Side-chain swaps in a minibinder modelled against a YecA family protein

Target, a YecA family protein from Burkholderiales (possibly one domain of it): MSSISTTSPLSDDEYAELDLLLAKPALAQRAMDVSMLEGLITAAALSPNQLASSLWLPWVWDRAAGAEASTLDAADTARAEALARRHFDYMVEWLAKDPNSFEPIYECGREWSVPGWCTGFMRGTALDKPQWAALAVSHPEYLAPFKHLACATELDDEAAEEAMEAVIPSVIAINEAWARQRHLKSQAHSQAGSTVLREVPKTGRNDPCHCGSGKKYKKCCAGADSAAG

Starting minibinder, 81 residues: MRSSEYYRALYELAKASGMAKPVFETENYSVYQMEAPYRNSDGSRQGRYFIVDRDGNLVRVVPYFDDSDYEEAVRAARALE

Backbone model:
């Protein structure tokens, strides 16, 4: 990691600040929360087209309909936008430079909504429909976890756990697929990269609570850590 | 890194902004509520109950997903007595 002076991740204080700003009464309970916002910007960052923040910010202010402007006062709007844009820029760099370390915010505790994250993600896919529609045709399995979890009320616990285990591998696989696409275009006369450089890891229910990953907190200990604070 | 430091910062900001409303107290603890901006499709929210001791220290957080979480926060505050 010889990273240049690039986008810093949000600190705990800055996450708390953004969470508070999005919860303010001026937004009338229409805004996304931080988990849904991260899902939204993760999908936007994955897109092979550069998506300006003007495309996704309206959905941060009003998750159902989109809003041309925040109803927060000017200072709070500017601060929320700055924090959201910095998290987006960080996500773009993260997926470009070290995608195998990708970890959504809900891996830090069960207080972060996974269905909310996935709902935001699916909103983000709508911002670049032609690219995501082509992906849905060629690799429908990459989108299935997000779709299932966004509508999780129809899943039993085992199906929900299986879908959750597939979220991170699917983000990585989508990122690889589109990284290869950009690479092939820029090196059209050099060499054709394989579009199948890695298989998505199999996730299964057959293993008992095996802590090989250390981050399967959903099966072992997710709720207790967050509640204890 | 999204641990007790995040929740302490959130509680302090919510309290300073008038967004942490007192909803219950025991002899030695107070429970404050900060509501989430929306309810997820599964009925959950990203709201918080903060349990605070007499010195103002945050000692427990209960996620606020539905009405039963209020009862959980009350039980947690009573159990700390």
């Amino acid at each position: 990691m010889s990273s240049i002076s690039t986008t810093s991740p949000l600190s705990d204080d800055e996450y708390a600040e953004l969470d508070l700003l999005l919860a303010k009464p001026a937004l009338a309970q229409r805004a996304m929360d931080v988990s849904m916002l991260e899902g939204l910007i993760t999908a936007a960052a994955l897109s092979p087209n550069q998506l300006a923040s003007s495309l996704w910010l309206p959905w941060v202010w009003d998750r159902a309909a989109g809003a041309e402007a925040s109803t927060l006062d000017a200072a709070d709007t500017a601060r929320a936008e700055a924090l959201a844009r910095r998290h987006f820029d960080y996500m773009v760099e993260w997926l470009a430079k070290d995608p195998n370390s990708f970890e959504p915010i809900y891996e830090c505790g069960r207080e972060w909504s996974v269905p909310g994250w996935c709902t935001g993600f699916m909103r983000g896919t709508a911002l670049d429909k032609p690219q995501w529609a082509a992906l849905a045709v060629s690799h429908p399995e990459y989108l299935a976890p997000f779709k299932h979890l966004a509508c999780a009320t129809e899943l039993d616990d085992e199906a929900a756990e299986e879908a959750m285990e597939a979220v991170i591998p699917s983000v990585i696989a989508i990122n690889e697929a589109w990284a290869r696409q950009r690479h092939l275009k820029s090196q059209a006369h050099s060499q054709a990269g394989s579009t199948v450089l890695r298989e998505v890891p199999k996730t299964g229910r057959n293993d008992p609570c095996h802590c090989g990953s250390g981050k399967k907190y959903k099966k072992c200990c997710a709720g207790a850590d967050s509640a204890a604070g | 890194m999204r641990s007790s430091e995040y929740y302490r910062a959130l509680y302090e900001l919510a309290k300073a902004s008038g967004m942490a409303k007192p909803v219950f107290e025991t002899e030695n603890y107070s429970v404050y509520q900060m509501e989430a901006p929306y309810r997820n499709s599964d009925g959950s929210r990203q709201g918080r109950y903060f349990i605070v001791d007499r010195d103002g220290n945050l000692v427990r957080v209960v996620p606020y997903f539905d009405d039963s979480d209020y009862e959980e926060a009350v039980r947690a505050a009573r159990a700390l007595e």

The binder's first helix lies along an acid-rich target helix running through Asp12, Ala16, Asp19 and Leu20. Other parts of the binder reach target Ala23 and Lys24, a patch around Asp33, and a loop bearing Glu111 and Trp112. All structures and outcomes here are computed, and none reflects a measured affinity. Each mutant is made from the running best and compared with it.

1. Swapping Met1 to Gln leaves predicted binding unchanged. At the binder's N-terminus, methionine rests against target Asp12, whereas the more polar glutamine finds no steady partner. That contact appears dispensable, and the starting design remains the running best.

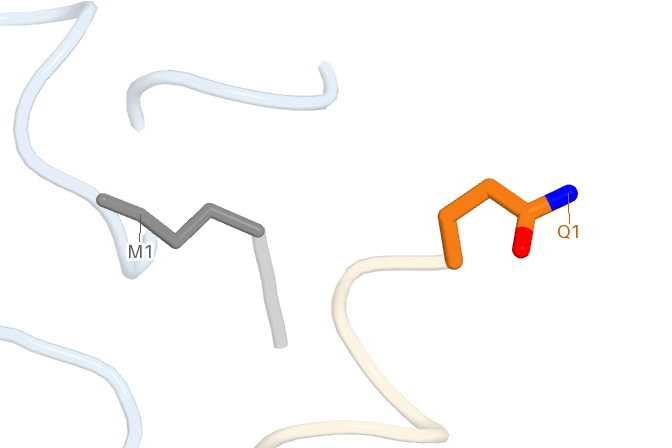
Met1 to Gln, with no target residue near enough to draw; close-ups show the old side chain in gray, the new one in orange and target residues in blue. In every panel, a dashed line is a polar contact in that particular model; the discussion ignores those that don't recur across predictions.

2. With Met34 to Phe, in the binder's second strand, the mutant scores above the running best and replaces it. Methionine touches target Leu20, while phenylalanine covers both Leu20 and Ala23. The broad ring probably suits this nonpolar surface, enough to offset binder Leu13 leaving target Ala16 and binder Glu5 nearing the like-charged Asp13.

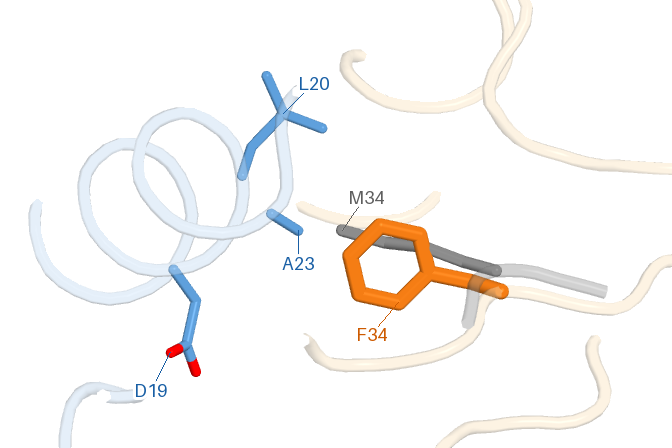
Met34 to Phe, with target Asp19, Leu20 and Ala23.

3. Ser17 to Glu and Tyr38 to Phe together outperform the running best in silico, and both are kept. In the binder's first helix, serine only grazes target Leu20, but the longer, negative glutamate forms a salt bridge with Lys24. In the loop, tyrosine contacts target Asp33, and phenylalanine, lacking the hydroxyl, lies against Asp33, Met36 and Arg63. The pose shifts and binder Arg48 loses its packing on Glu111. Either swap could help, and their effects cannot be separated.

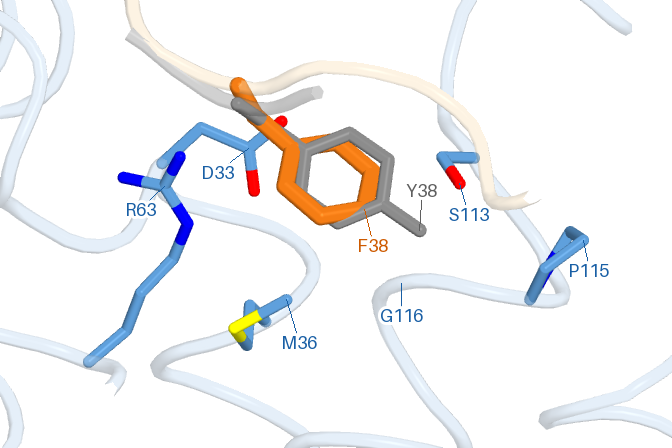
Tyr38 to Phe, with target residues including Asp33, Met36 and Arg63.

4. Glu72 to Gly, in the binder's second helix, ranks worse and is dropped. Neither residue holds a steady target contact, so the interface offers no direct explanation. Glycine tends to destabilize helices, which may underlie the accompanying change of pose.

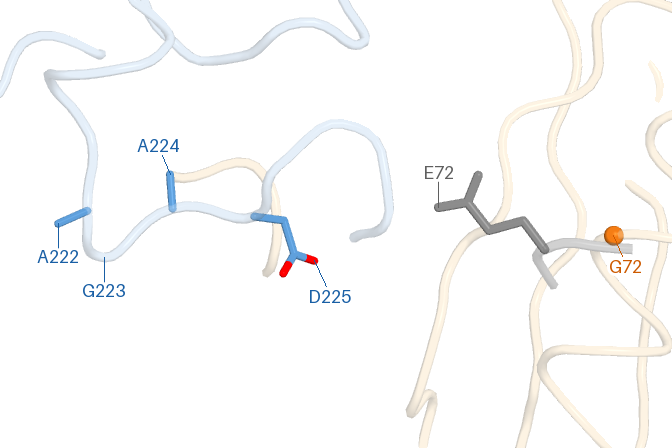
Glu72 to Gly, with target Ala222, Gly223, Ala224 and Asp225.

5. Changing Met19 to Asp sharply reduces predicted binding, and methionine stays. From a binder loop, it nestles against target Leu20, Ala23 and Lys24. With aspartate, the complex cannot be placed reliably. The likely cost is the loss of a long, nonpolar side chain over a largely hydrophobic patch.

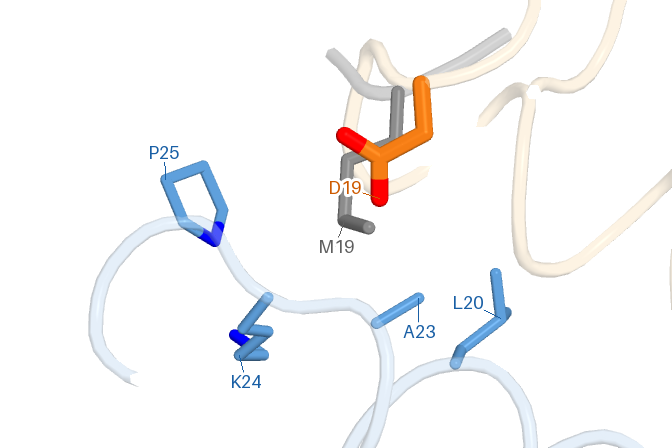
Met19 to Asp, with target Leu20, Ala23, Lys24 and Pro25.

6. The mutant combining Met1 to Lys and Pro37 to Glu underperforms in silico, so neither swap is retained. Binder residue 1 merely brushes target Asp12 in either form. The loop proline sits against target Ala23 and Asp33, whereas glutamate makes no lasting contact. The binder shifts, bringing its Tyr6 onto Asp12. Losing the proline's packing and placing an acid near Asp33 are plausible causes, though the lysine may contribute.

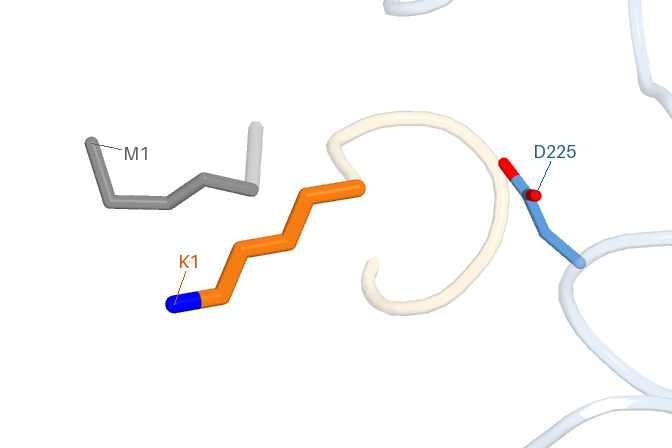
Met1 to Lys, with target Asp225.

7. Tyr7 to Trp, in the binder's first helix, scores below the running best and is discarded. Both rings lean on target Glu111, but the pose moves. The bulkier indole may fit less comfortably here, although the contacts alone do not show why.

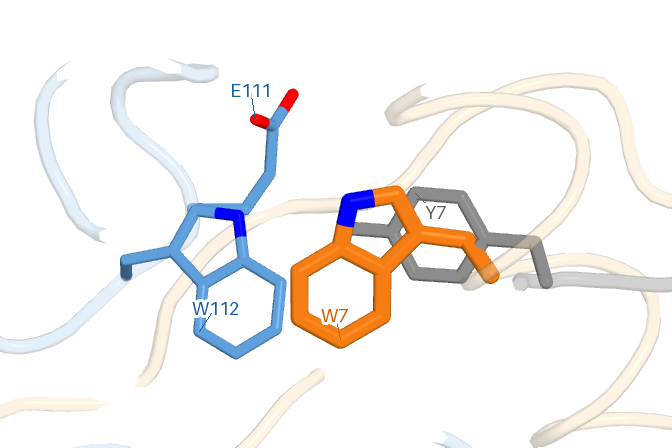
Tyr7 to Trp, with target Glu111 and Trp112.

8. Predicted binding is reduced by Pro37 to Ile, and proline is retained. The binder loop gives up its contacts with target Ala23 and Asp33, leaving isoleucine just within reach of Gln29. Since isoleucine is also nonpolar, proline's compact ring or its restraint of the backbone probably matters, which would fit mutant 6 too.

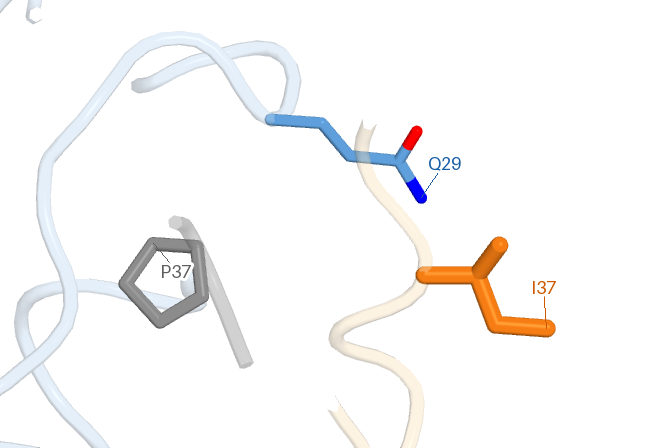
Pro37 to Ile, with target Gln29 and the old binder overlaid on the new pose.

9. Met19 to Gln ranks far worse, leaving the running best in place. The binder's packing against target Leu20, Ala23 and Lys24 again gives way to an uncertain pose. Glutamine is neutral and close to methionine in length, so charge and size alone cannot explain both swaps at this position. Hydrophobic character seems to be the requirement.

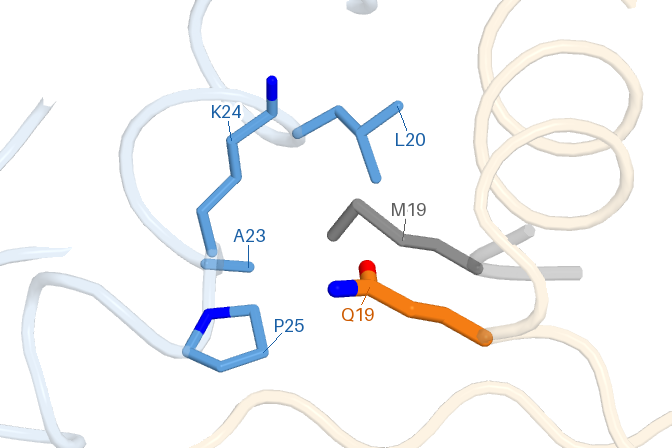
Met19 to Gln, with target Leu20, Ala23, Lys24 and Pro25.

10. Asp69 to Ile, in the binder's second helix, underperforms in silico and is not kept. Neither side chain steadily engages the target, and binder Tyr6 actually gains a contact with Asp12. The contacts leave this decline unexplained.

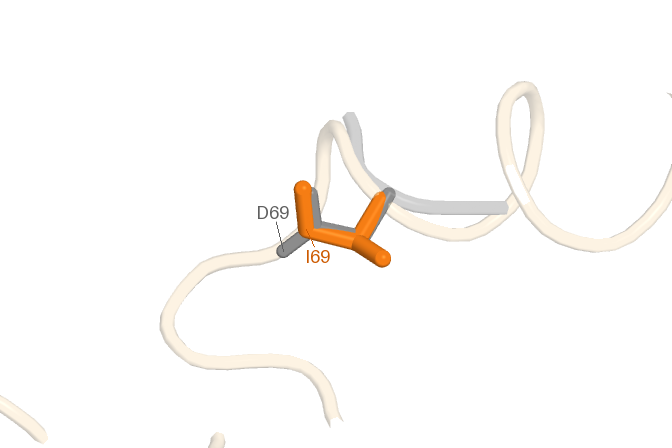
Asp69 to Ile, with the old binder overlaid on the new pose and no target residue in range.

11. After Arg2 to Asp, the design ranks about level with the running best, and arginine stays. Near the binder's N-terminus, arginine scarcely reaches target Asp12, while the aspartate mutant makes a backbone hydrogen bond to it. Binder Leu10 also picks up Ala16. Tolerance of a charge reversal suggests that this side chain contributes little.

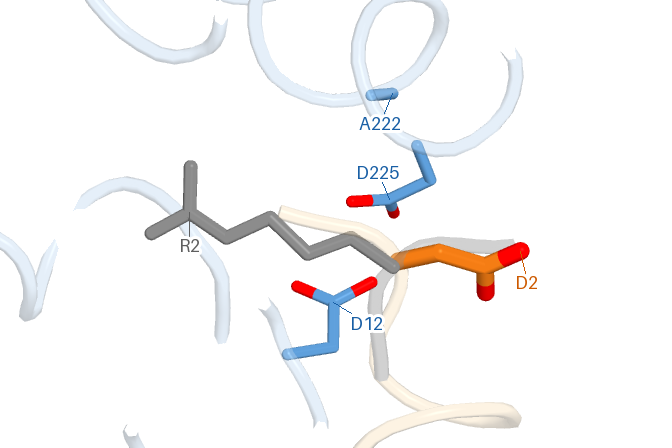
Arg2 to Asp, with target Asp12, Ala222 and Asp225 and the old binder overlaid on the new pose.

12. Leu10 to Tyr, in the binder's first helix, scores below the running best and is set aside. Leucine meets target Leu20, whereas tyrosine spreads across Ala16, Asp19 and Leu20 in an altered pose. Wider contact need not mean better fit: the large ring may push the two helices out of their preferred alignment.

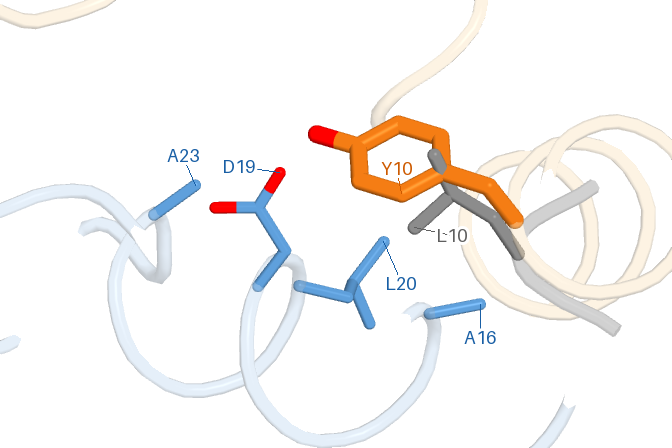
Leu10 to Tyr, with target Ala16, Asp19, Leu20 and Ala23.

13. Glu35 to Lys makes no appreciable difference to predicted binding and is not adopted. From the binder's second strand, glutamate skims target Ala23 and Gln29, and lysine skims only Ala23. The position appears too peripheral for its charge to matter.

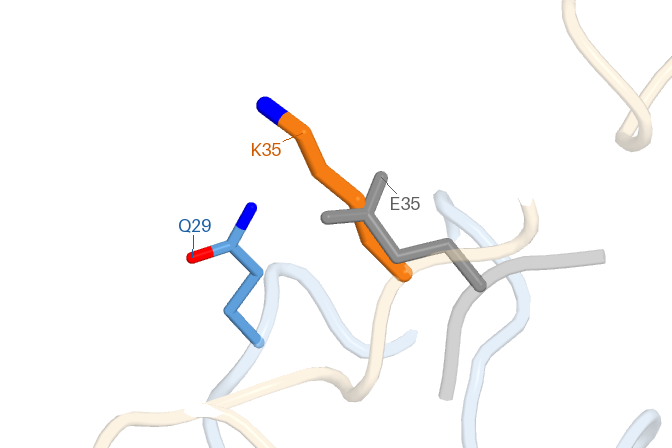
Glu35 to Lys, with target Gln29.

14. Val61 to Ala, in the binder's fourth strand, ranks better and becomes the running best. Neither residue has a stable target contact. Elsewhere, binder Leu10 gains packing on target Ala16, Arg48 on Glu111, and Pro63 on Arg110. The smaller side chain may act indirectly, letting the binder settle more closely.

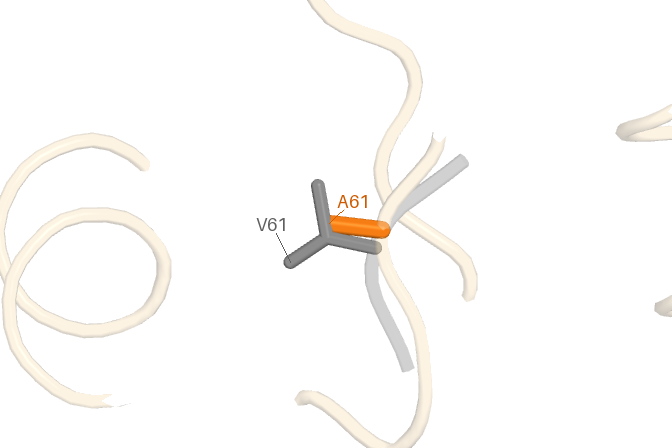
Val61 to Ala, with no target residue close enough to draw.

15. Ser44 to Asn improves predicted binding and is carried forward. This binder loop position stays free of steady target contact with either polar residue. Binder Glu17, Met19 and Pro37 gain packing on target Lys24, Pro25 and Asp33, respectively, while Ser3, Gln46 and Phe65 lose contacts with Cys108, Ser113 and Arg110. A change in loop shape is conceivable, but this exchange does not clearly explain the gain.

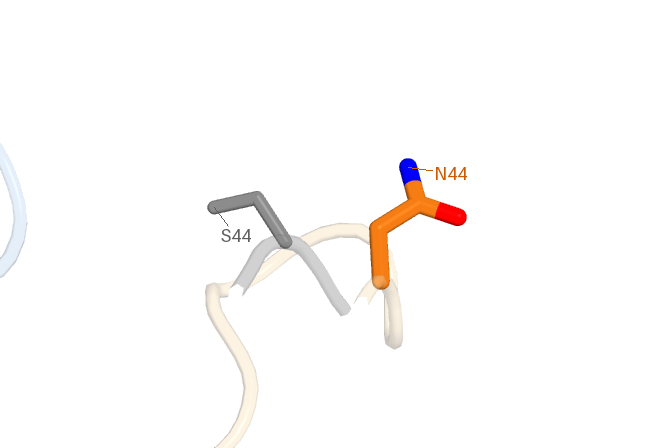
Ser44 to Asn, with no target residue nearby to show.

Mutant 15 is the best design overall, ranking far better than the start with a confidently predicted interface. It carries Ser17 to Glu, Met34 to Phe, Tyr38 to Phe, Ser44 to Asn and Val61 to Ala.

Final sequence: MRSSEYYRALYELAKAEGMAKPVFETENYSVYQFEAPFRNSDGNRQGRYFIVDRDGNLVRAVPYFDDSDYEEAVRAARALE

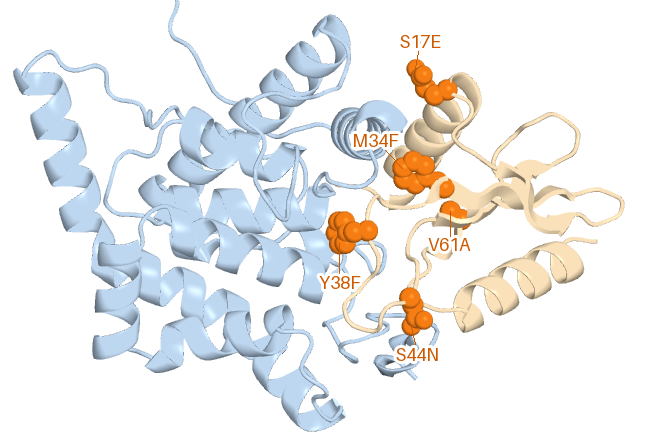
The final complex, with the target in pale blue, the binder in pale orange and side chains that differ from the start as orange spheres.

For this target, the predictions favor nonpolar cover of Ala16, Leu20 and Ala23, supplied by binder Leu10, Met19 and Phe34, with proline at binder position 37 beside target Ala23 and Asp33. Binder Glu17 pairs with target Lys24, and Phe38 lies on Asp33, Met36 and Arg63, though these swaps are supported only as a pair. Binder Tyr6 and Arg48 offer polar partners for target Asp19, but neither is varied here. Away from the interface, alanine at binder position 61 and asparagine at 44 are preferred, while positions 1, 2 and 35 tolerate some change.

In the binder, the predictions argue most strongly against polar residues at position 19. They also disfavor larger side chains at 7 and 10, replacement of Pro37, isoleucine at 69 and glycine at 72.